# Substitutions in a minibinder against a tyrosine-type recombinase/integrase

An arginine projected from a helix of the target, a tyrosine-type recombinase/integrase from Enterobacteriaceae, into a site lined with other basic side chains, polar loops and small hydrophobic patches. A helical minibinder of 65 residues was modelled across this surface. Every structure and every change in binding described here came from computation, not measurement.

Target sequence: MAKTSAVTPEQAKQIEAVLRQRSEVAADARKLNLQLALRISDLLSVRYDDVQGKFLRLKEGKTGKQRELVLNTEALKLLKRRRKQNPEDIFVFQSKSNRVKGQEPKPVSRVFVAQAIKEASLGIVEPGISVATHSARKTRARALLKAGTPIEVISRMLNHSSPAVTMTYLDITQDEVNQTYQMVI

Starting binder sequence: DEELVRKVSALLNRVFAAMDRLDAAGDAEGFQLMDRLDDLIEQNADDFDQNQARFEAILEELRRR

Backbone model:
């Protein structure tokens, strides 16, 4: 069984290129999540009404954890482009399979996105490594760690209660975390 | 298949709830095992009906932590 892993920036670029040829909505979902690092179910449920200015306000999962995110330039560009292309959509990643009159708007499913990512990553990552829907979340978190972000800040970004949970989630050792604190800015 | 997607999503939501509980309890090992169950379900969603009993059994064992 393969677990979901972070990918290198080059792999992320290659995966996006292939994924976009297969599914624009799946590619956009993954691309946005490289900026937001949300759980995939929360990402796919984002409505345009959740976005006000540069802020995204959402209620994570069934637990009711609430968050406000400040959107960076790349996230804002993506949201504006999708809105322009889909002026009547309710969900940012709305499924078009429900175009038949009388169906309620729905986001694309996690299953659909997962299958598209799996197919797009074939030949880009090593055998036994899975690029699932949470790969973007892990990828952003590890990039921030490498850039010197304290593990406690990354843990809060991922909405984890403790850094120990975040370390196991990202498959990092305490020694790797401690080395990030050695950088003098 | 909408019914398959509904079944898979329902089980994944239960896994998410358990992960939140394990995170709050500080059980990093349990969290990691539940995260791996999440991946297993997602990667085998096409064969969900064949594997549902197995997924449920693993979920039940991990929930007892």
């Amino acid at each position: 069984m393969a677990k979901t892993s972070a990918v290198t920036p080059e792999q992320a670029k290659q995966i996006e290129a292939v994924l976009r040829q297969r599914s624009e909505v799946a590619a956009d979902a993954r691309k946005l999540n490289l900026q937001l690092a949300l759980r995939i179910s929360d990402l796919l449920s984002v409505r345009y009404d959740d976005v006000q200015g540069k802020f995204l306000r959402l209620k994570e999962g069934k637990t009711g954890k609430q968050r406000e995110l400040v959107l960076n330039t790349e996230a804002l560009k993506l949201l504006k482009r999708r809105r322009k292309q889909n002026p009547e959509d309710i969900f940012v990643f709305q499924s078009k399979s429900n175009r038949v009159k009388g169906q309620e708007p729905k986001p694309v499913s996690r299953v659909f996105v997962a299958q598209a990512i799996k197919e797009a990553s074939l030949g880009i990552v090593e055998p036994g490594i899975s690029v699932a829907t949470h790969s973007a979340r892990k990828t952003r978190a590890r990039a921030l760690l490498k850039a010197g972000t304290p593990i406690e800040v990354i843990s809060r970004m991922l909405n984890h209660s403790s850094p120990a949970v975040t370390m196991t989630y990202l498959d990092i050792t305490q020694d790797e975390v401690n080395q990030t604190y050695q950088m003098v800015i | 298949d909408e019914e398959l997607v509904r079944k898979v999503s329902a089980l994944l939501n239960r896994v998410f709830a358990a992960m939140d509980r394990l995170d709050a309890a500080g059980d990093a090992e349990g969290f990691q095992l539940m995260d791996r169950l999440d991946d297993l379900i997602e990667q085998n969603a096409d064969d969900f009906d064949q594997n549902q009993a197995r997924f449920e059994a693993i979920l039940e064992e991990l929930r007892r932590r």

That arginine, Arg110, began in salt bridges with the binder's Asp38 and Glu42. Each mutant was made from, and compared with, the best design so far, called the incumbent.

## D38H

Introduced into the starting design, D38H was predicted to impair binding severely. Asp38, on the binder's second helix, had paired with target Arg110, and a largely neutral histidine could not supply that negative charge. This may explain the loss, although the mutant could not be placed reliably on the target. It was discarded.

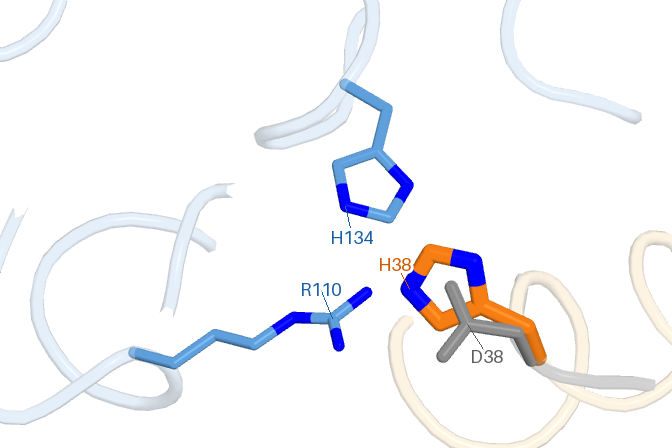
D38H overlaid on the earlier pose, with the old side chain in gray, the new one in orange, and target Arg110 and His134 in blue. Each close-up shows one of several predicted models, with close polar atoms joined by dashes; the discussion ignores those that don't recur across predictions.

## A28F and E42M

With A28F and E42M, the binder was expected to bind far less strongly. On helix 2, Ala28 had rested against target Val165, while Glu42 had paired with target Arg110 and hydrogen-bonded to target Thr133. Phenylalanine added bulk and methionine removed a carboxylate, but without a dependable pose or separate tests, neither could be singled out. The starting design remained the incumbent.

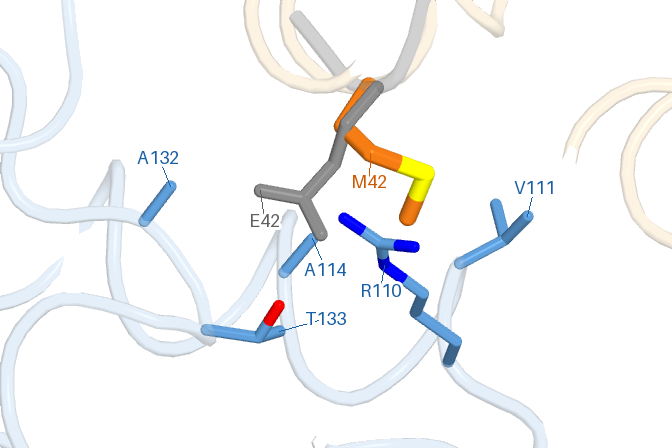
E42M overlaid on the earlier pose, near target Arg110, Ala114 and Thr133.

## F16D

In predicted binding, the F16D mutant was greatly improved. Phe16, on helix 1, had lain against target His134, whereas Asp16 formed a salt bridge with target Arg110. An acid apparently suited this basic neighborhood better than an aromatic ring, even though binder Asp39 lost its hydrogen bond to the backbone of target Thr4 and binder Ala45 left target Val111. F16D was carried forward.

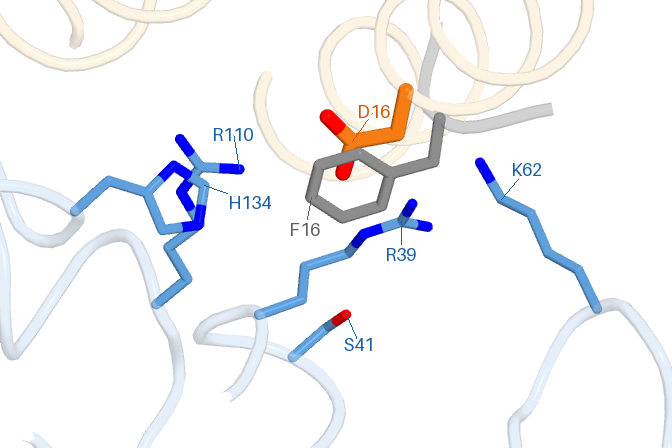
F16D among target Arg39, Arg110 and His134.

## L12F and I58E

Together, L12F and I58E made the modelled binding far worse. Leu12, on helix 1, had leaned on target Arg110, while Ile58, on helix 3, had no consistent target contact. The larger ring might have crowded the arginine, or the new charge might have unsettled the binder's fold, but no credible pose emerged to decide the matter. Both were dropped.

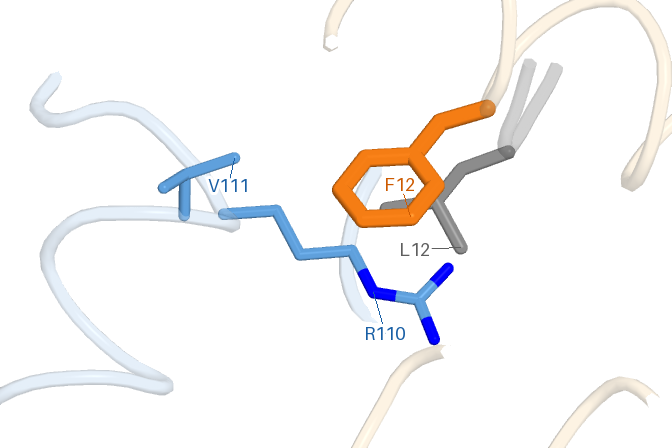
L12F overlaid on the earlier pose, beside target Arg110 and Val111.

## V5Q

The computed affinity of V5Q marked a decline from the incumbent. Val5, early in helix 1, had touched target Val111. Gln5 kept that contact and added a hydrogen bond to target Ser109, and binder Asp39 regained its bond to the backbone of target Thr4. These contacts did not explain the decline, and the substitution was set aside.

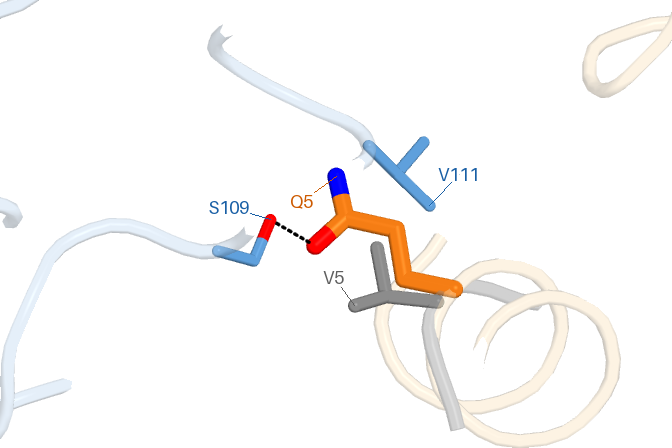
V5Q beside target Ser109 and Val111.

## S9R and D23E

Swapped into the incumbent, S9R and D23E sharply impaired predicted binding. Both lay on helix 1, where Ser9 had grazed target Val111 and Asp23 had nestled against target His160, Ser161 and Val165, hydrogen-bonding to the serine's backbone. Arginine might have been repelled by the basic surface, or glutamate might have been too long for the loop. The mutant's placement was too uncertain to tell, and neither was kept.

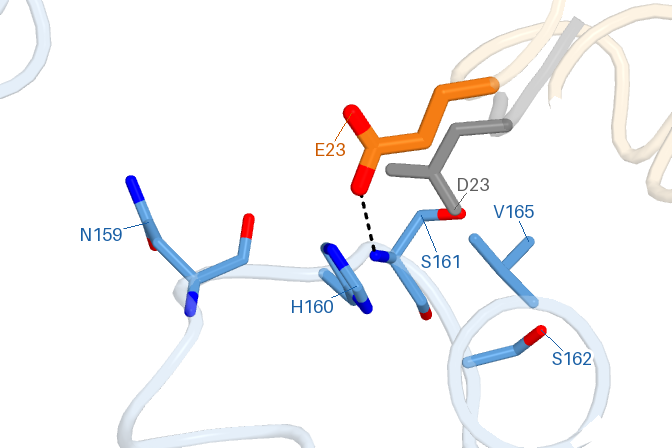
D23E near target His160, Ser161, Ser162 and Val165.

## V5D and D38H

Once given V5D and D38H, the binder was predicted to bind more strongly. Asp5 preserved valine's contact with target Val111 and added a hydrogen bond to target Ser109. At position 38, the salt bridge with target Arg110 became a hydrogen bond, and the histidine settled against target His134. Binder Asn13 also gained a hydrogen bond to the arginine, while binder Glu42 lost its salt bridge to it.

D38H had fared badly in the starting design, but binder Asp16 now supplied a charged partner for the arginine, perhaps freeing position 38 for another role. Because V5D arrived at the same time, the credit could not be divided. Both joined the incumbent.

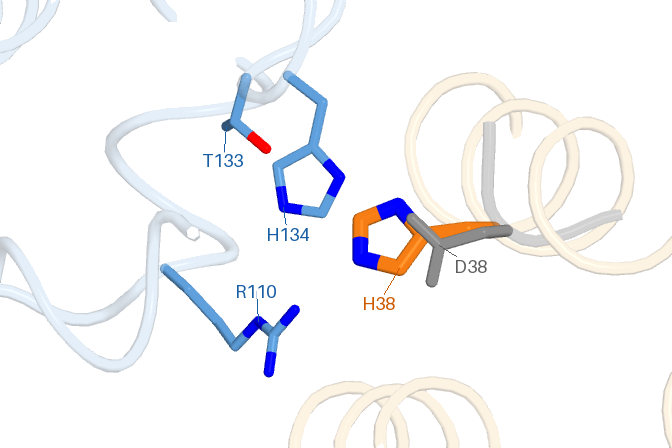
D38H among target Arg110, Thr133 and His134.

## E2V

E2V made no appreciable difference to modelled binding. Glu2, at the start of helix 1, had only brushed target Lys106. Val2 lay against target Arg99, and binder Ala17 picked up a contact with target Lys62. These additions seemed to count for little, and the incumbent kept its glutamate.

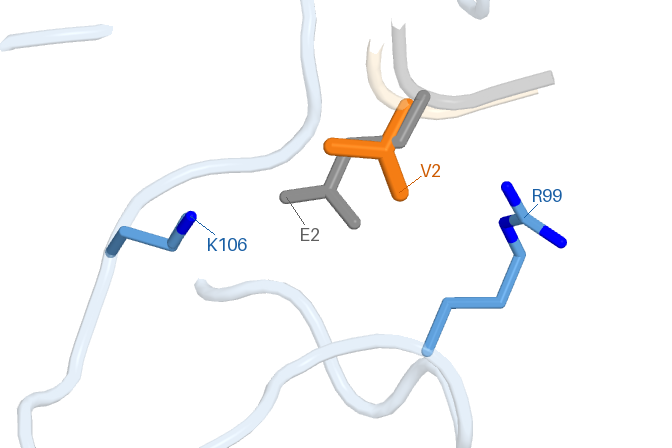
E2V with target Arg99 and Lys106.

## E42Y and Q43E

For E42Y with Q43E, predicted affinity fell below the incumbent's. On helix 2, Tyr42 lay against target Arg110, Ala114 and Thr133 and made a backbone hydrogen bond with target Gln115, but lacked glutamate's hydrogen bonds to the threonine. Glu43 added a salt bridge to target Lys118, which Gln43 had already touched. Meanwhile, binder His38 lost its hydrogen bond to target Arg110. The lost bonds may have outweighed the new contacts, and the pair was rejected.

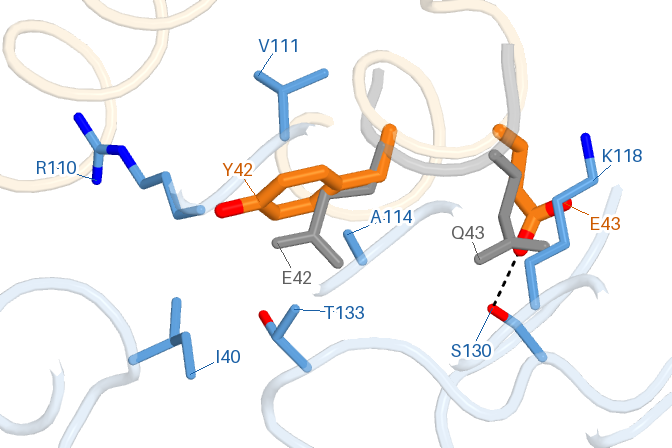
E42Y and Q43E among target Arg110, Ala114, Lys118, Ser130 and Thr133.

## L12T and Q32Y

Placed in the incumbent, L12T and Q32Y greatly weakened computed binding. Thr12 replaced leucine's packing against target Arg110 with a hydrogen bond, and binder Asp16 lost its salt bridge to that arginine. On helix 2, Tyr32 still touched target Thr168 but gave up glutamine's hydrogen bonds to that residue's backbone and to target Asp171. Either disturbance could have been costly, and neither substitution was retained.

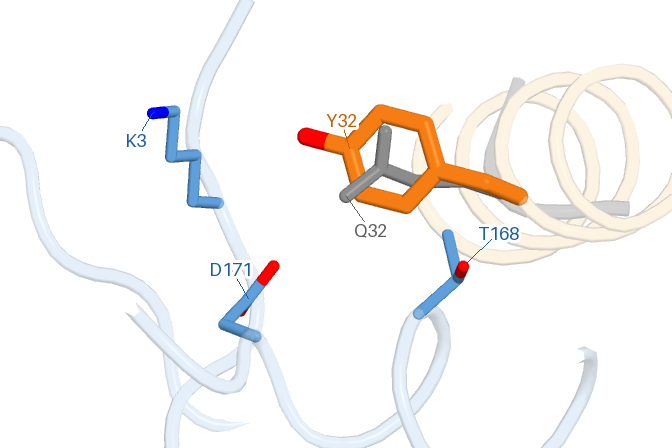
Q32Y near target Lys3, Thr168 and Asp171.

## D23A and D35E

Carrying D23A and D35E, the binder was expected to bind much less strongly. Asp23 had hydrogen-bonded to the side chain of target Ser161 and to the backbone there and at target Ser162. Ala23 held the loop only through its own backbone. On helix 2, Glu35 kept aspartate's salt bridge with target Lys138 and contact with target Tyr169, and also reached target His134. Removal of the carboxylate at position 23 therefore seemed the likelier cause, though it was not tested alone. The incumbent stood.

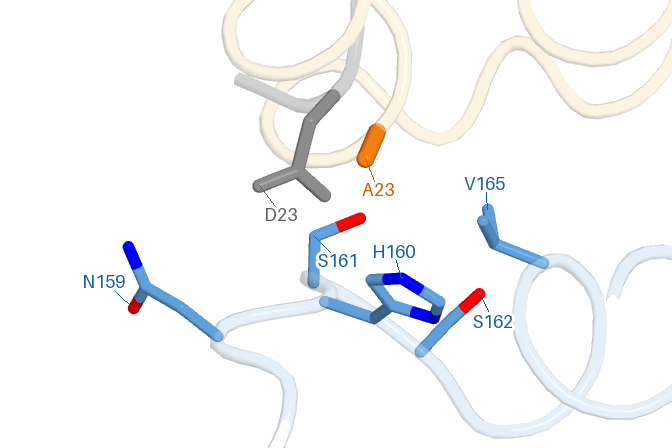
D23A beside target His160, Ser161 and Ser162.

## A24K and L40S

In modelled binding, the mutant with A24K and L40S was improved. Lys24, on helix 1, skimmed target Ser161 as alanine had, and Ser40, on helix 2, touched target Met1 as leucine had. The local contacts thus offered little explanation.

Nearby, binder Asp39 exchanged its hydrogen bond to the backbone of target Thr4 for a salt bridge with target Lys138 and contact with target Ala132. This shift may have helped, even as binder Asp23 lost its bond to the side chain of target Ser161. Both substitutions were carried forward, their separate contributions unknown.

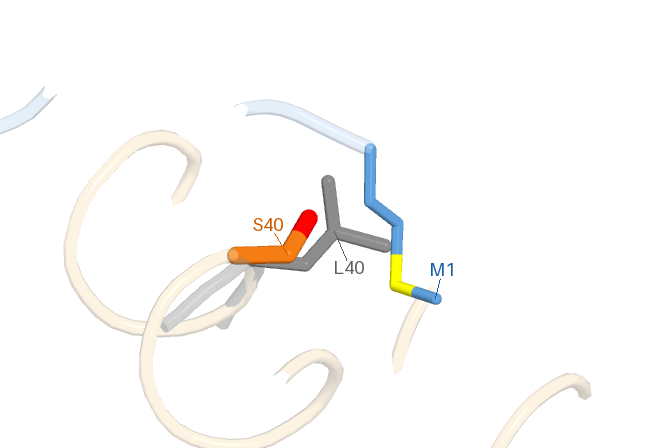
L40S beside target Met1.

## S9Q and A28W

S9Q and A28W made predicted binding far worse. Gln9 lay against target Arg110, which serine had scarcely reached, and Trp28 extended alanine's contact with target Val165 to target Thr168. Farther along helix 2, Asp39 lost its hydrogen bond to target Thr4 and Ser40 parted from target Met1. The bulky indole might have shifted the helix, although glutamine could also have contributed. The pair was discarded.

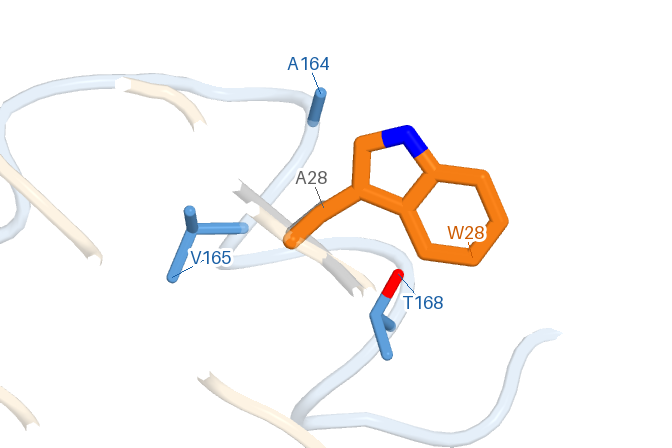
A28W against target Ala164, Val165 and Thr168.

## D39V

The computed affinity of D39V showed no real departure from the incumbent's. Asp39, on helix 2, had offered a hydrogen bond to target Thr4 and a salt bridge to target Lys138. Val39 surrendered these but packed against target Ala2, Lys3, Thr4 and Ala132. Packing apparently compensated for the polar contacts, so that salt bridge did not seem essential. Aspartate stayed in the incumbent.

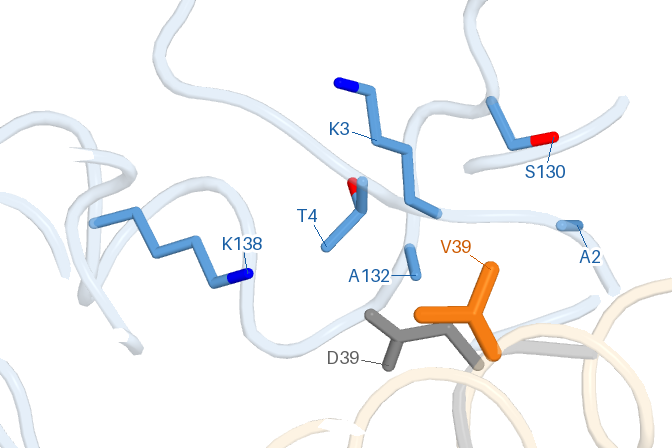
D39V among target Ala2, Lys3, Thr4, Ala132 and Lys138.

## D16F and H38M

Introduced into the incumbent, D16F and H38M severely impaired modelled binding. Phe16 rested on target Arg39 in place of aspartate's salt bridge with target Arg110. Met38 kept histidine's contact with target His134 but not its hydrogen bond to Arg110. Stripping these polar partners from the arginine probably caused the loss, in agreement with the earlier gain from F16D alone. Neither substitution was kept.

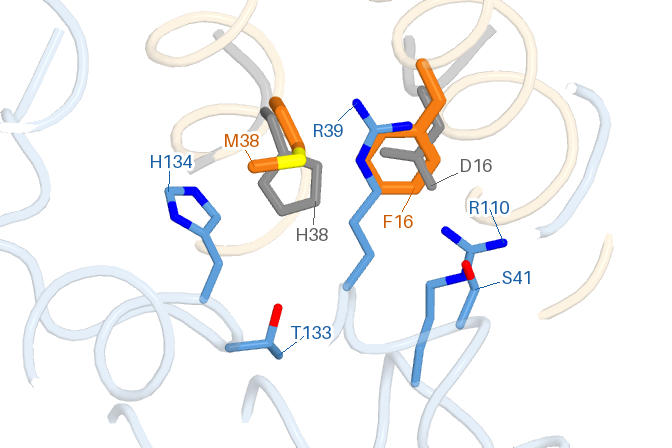
D16F and H38M near target Arg39, Arg110 and His134.

## E42H

With E42H, the binder was predicted to bind far less strongly. His42 still lay against target Ala114 and Thr133, but glutamate's hydrogen bonds to the threonine's backbone and side chain disappeared, as did the bond between binder His38 and target Arg110. This single substitution suggested that filling the space was insufficient, and that position 42 needed a well-placed hydrogen-bond acceptor. Glutamate was retained.

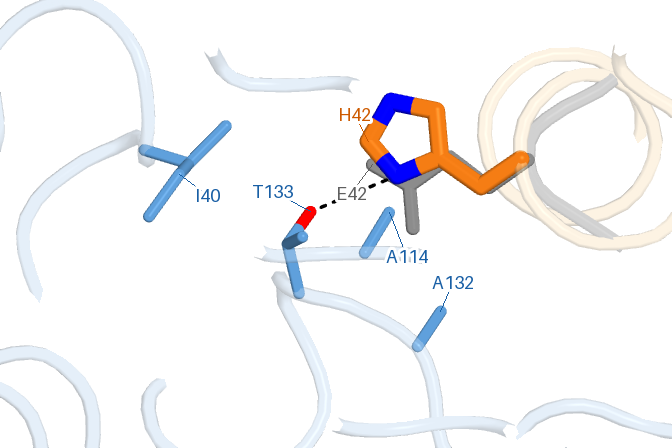
E42H beside target Ala114, Ala132 and Thr133.

## D27L and E42V

Predicted affinity declined from the incumbent's with D27L and E42V. In the binder's loop, Leu27 remained at the fringe of target Val165, like the aspartate before it. Val42 touched target Ala114 but lost the hold on target Thr133, and binder Asp5 and Val8 drew away from target Val111. The result again fitted a role for the glutamate's hydrogen bonds, although the contacts did not explain why the penalty was milder than for E42H. The pair was rejected.

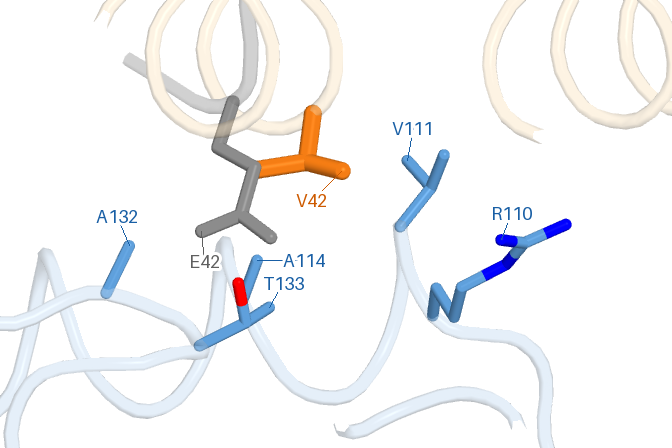
E42V near target Val111, Ala114 and Thr133.

## The resulting design

The best design overall was the mutant that added A24K and L40S to F16D, V5D and D38H. It was predicted to bind far better than the starting design, and its interface was modelled with confidence.

Final binder sequence: DEELDRKVSALLNRVDAAMDRLDKAGDAEGFQLMDRLHDSIEQNADDFDQNQARFEAILEELRRR

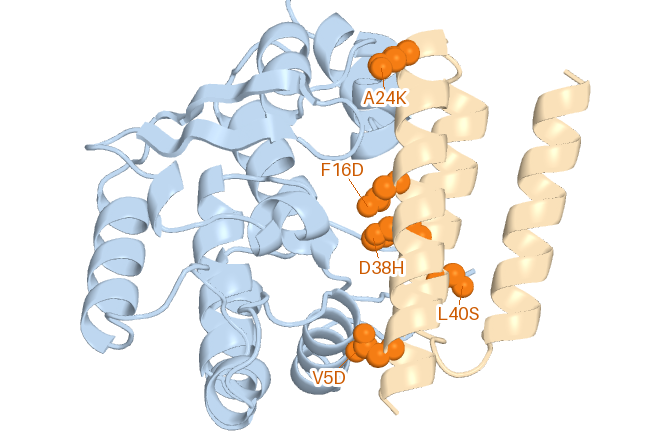
The final complex, with the target in pale blue, the binder in pale orange, and the side chains from V5D, F16D, A24K, D38H and L40S as orange spheres.

## What the target asked of a binder

Above all, the predictions favored well-placed polar partners for target Arg110 and Thr133. An acid at binder position 16 paired with the arginine, supported by hydrogen bonds from Asn13 and His38 and by the aliphatic side chain of Leu12. Glutamate at binder position 42 held the threonine, and every mutant that replaced it fared worse. Positions 16 and 42 both had the support of single substitutions.

Around this center, the favored design placed short acids at position 20 for target Arg39, at 35 for target Lys138, and at 23 for the loop around target Ser161. Binder Val8 covered target Val111, while the small Ala28 and aromatic Phe31 met the patch around target Val165. Binder positions 2 and 39 accepted either an acid or valine.

The predictions argued against phenylalanine at binder position 16, glutamine at 5, and histidine at 38 without the accompanying acids at 5 and 16. On the less certain evidence of paired substitutions, they also disfavored large aromatics at 28, longer side chains at 9, and replacement of Leu12, Asp23 or Gln32. Extra contacts alone were a poor guide to predicted binding, especially when they came at the expense of the bonds to target Arg110 or Thr133.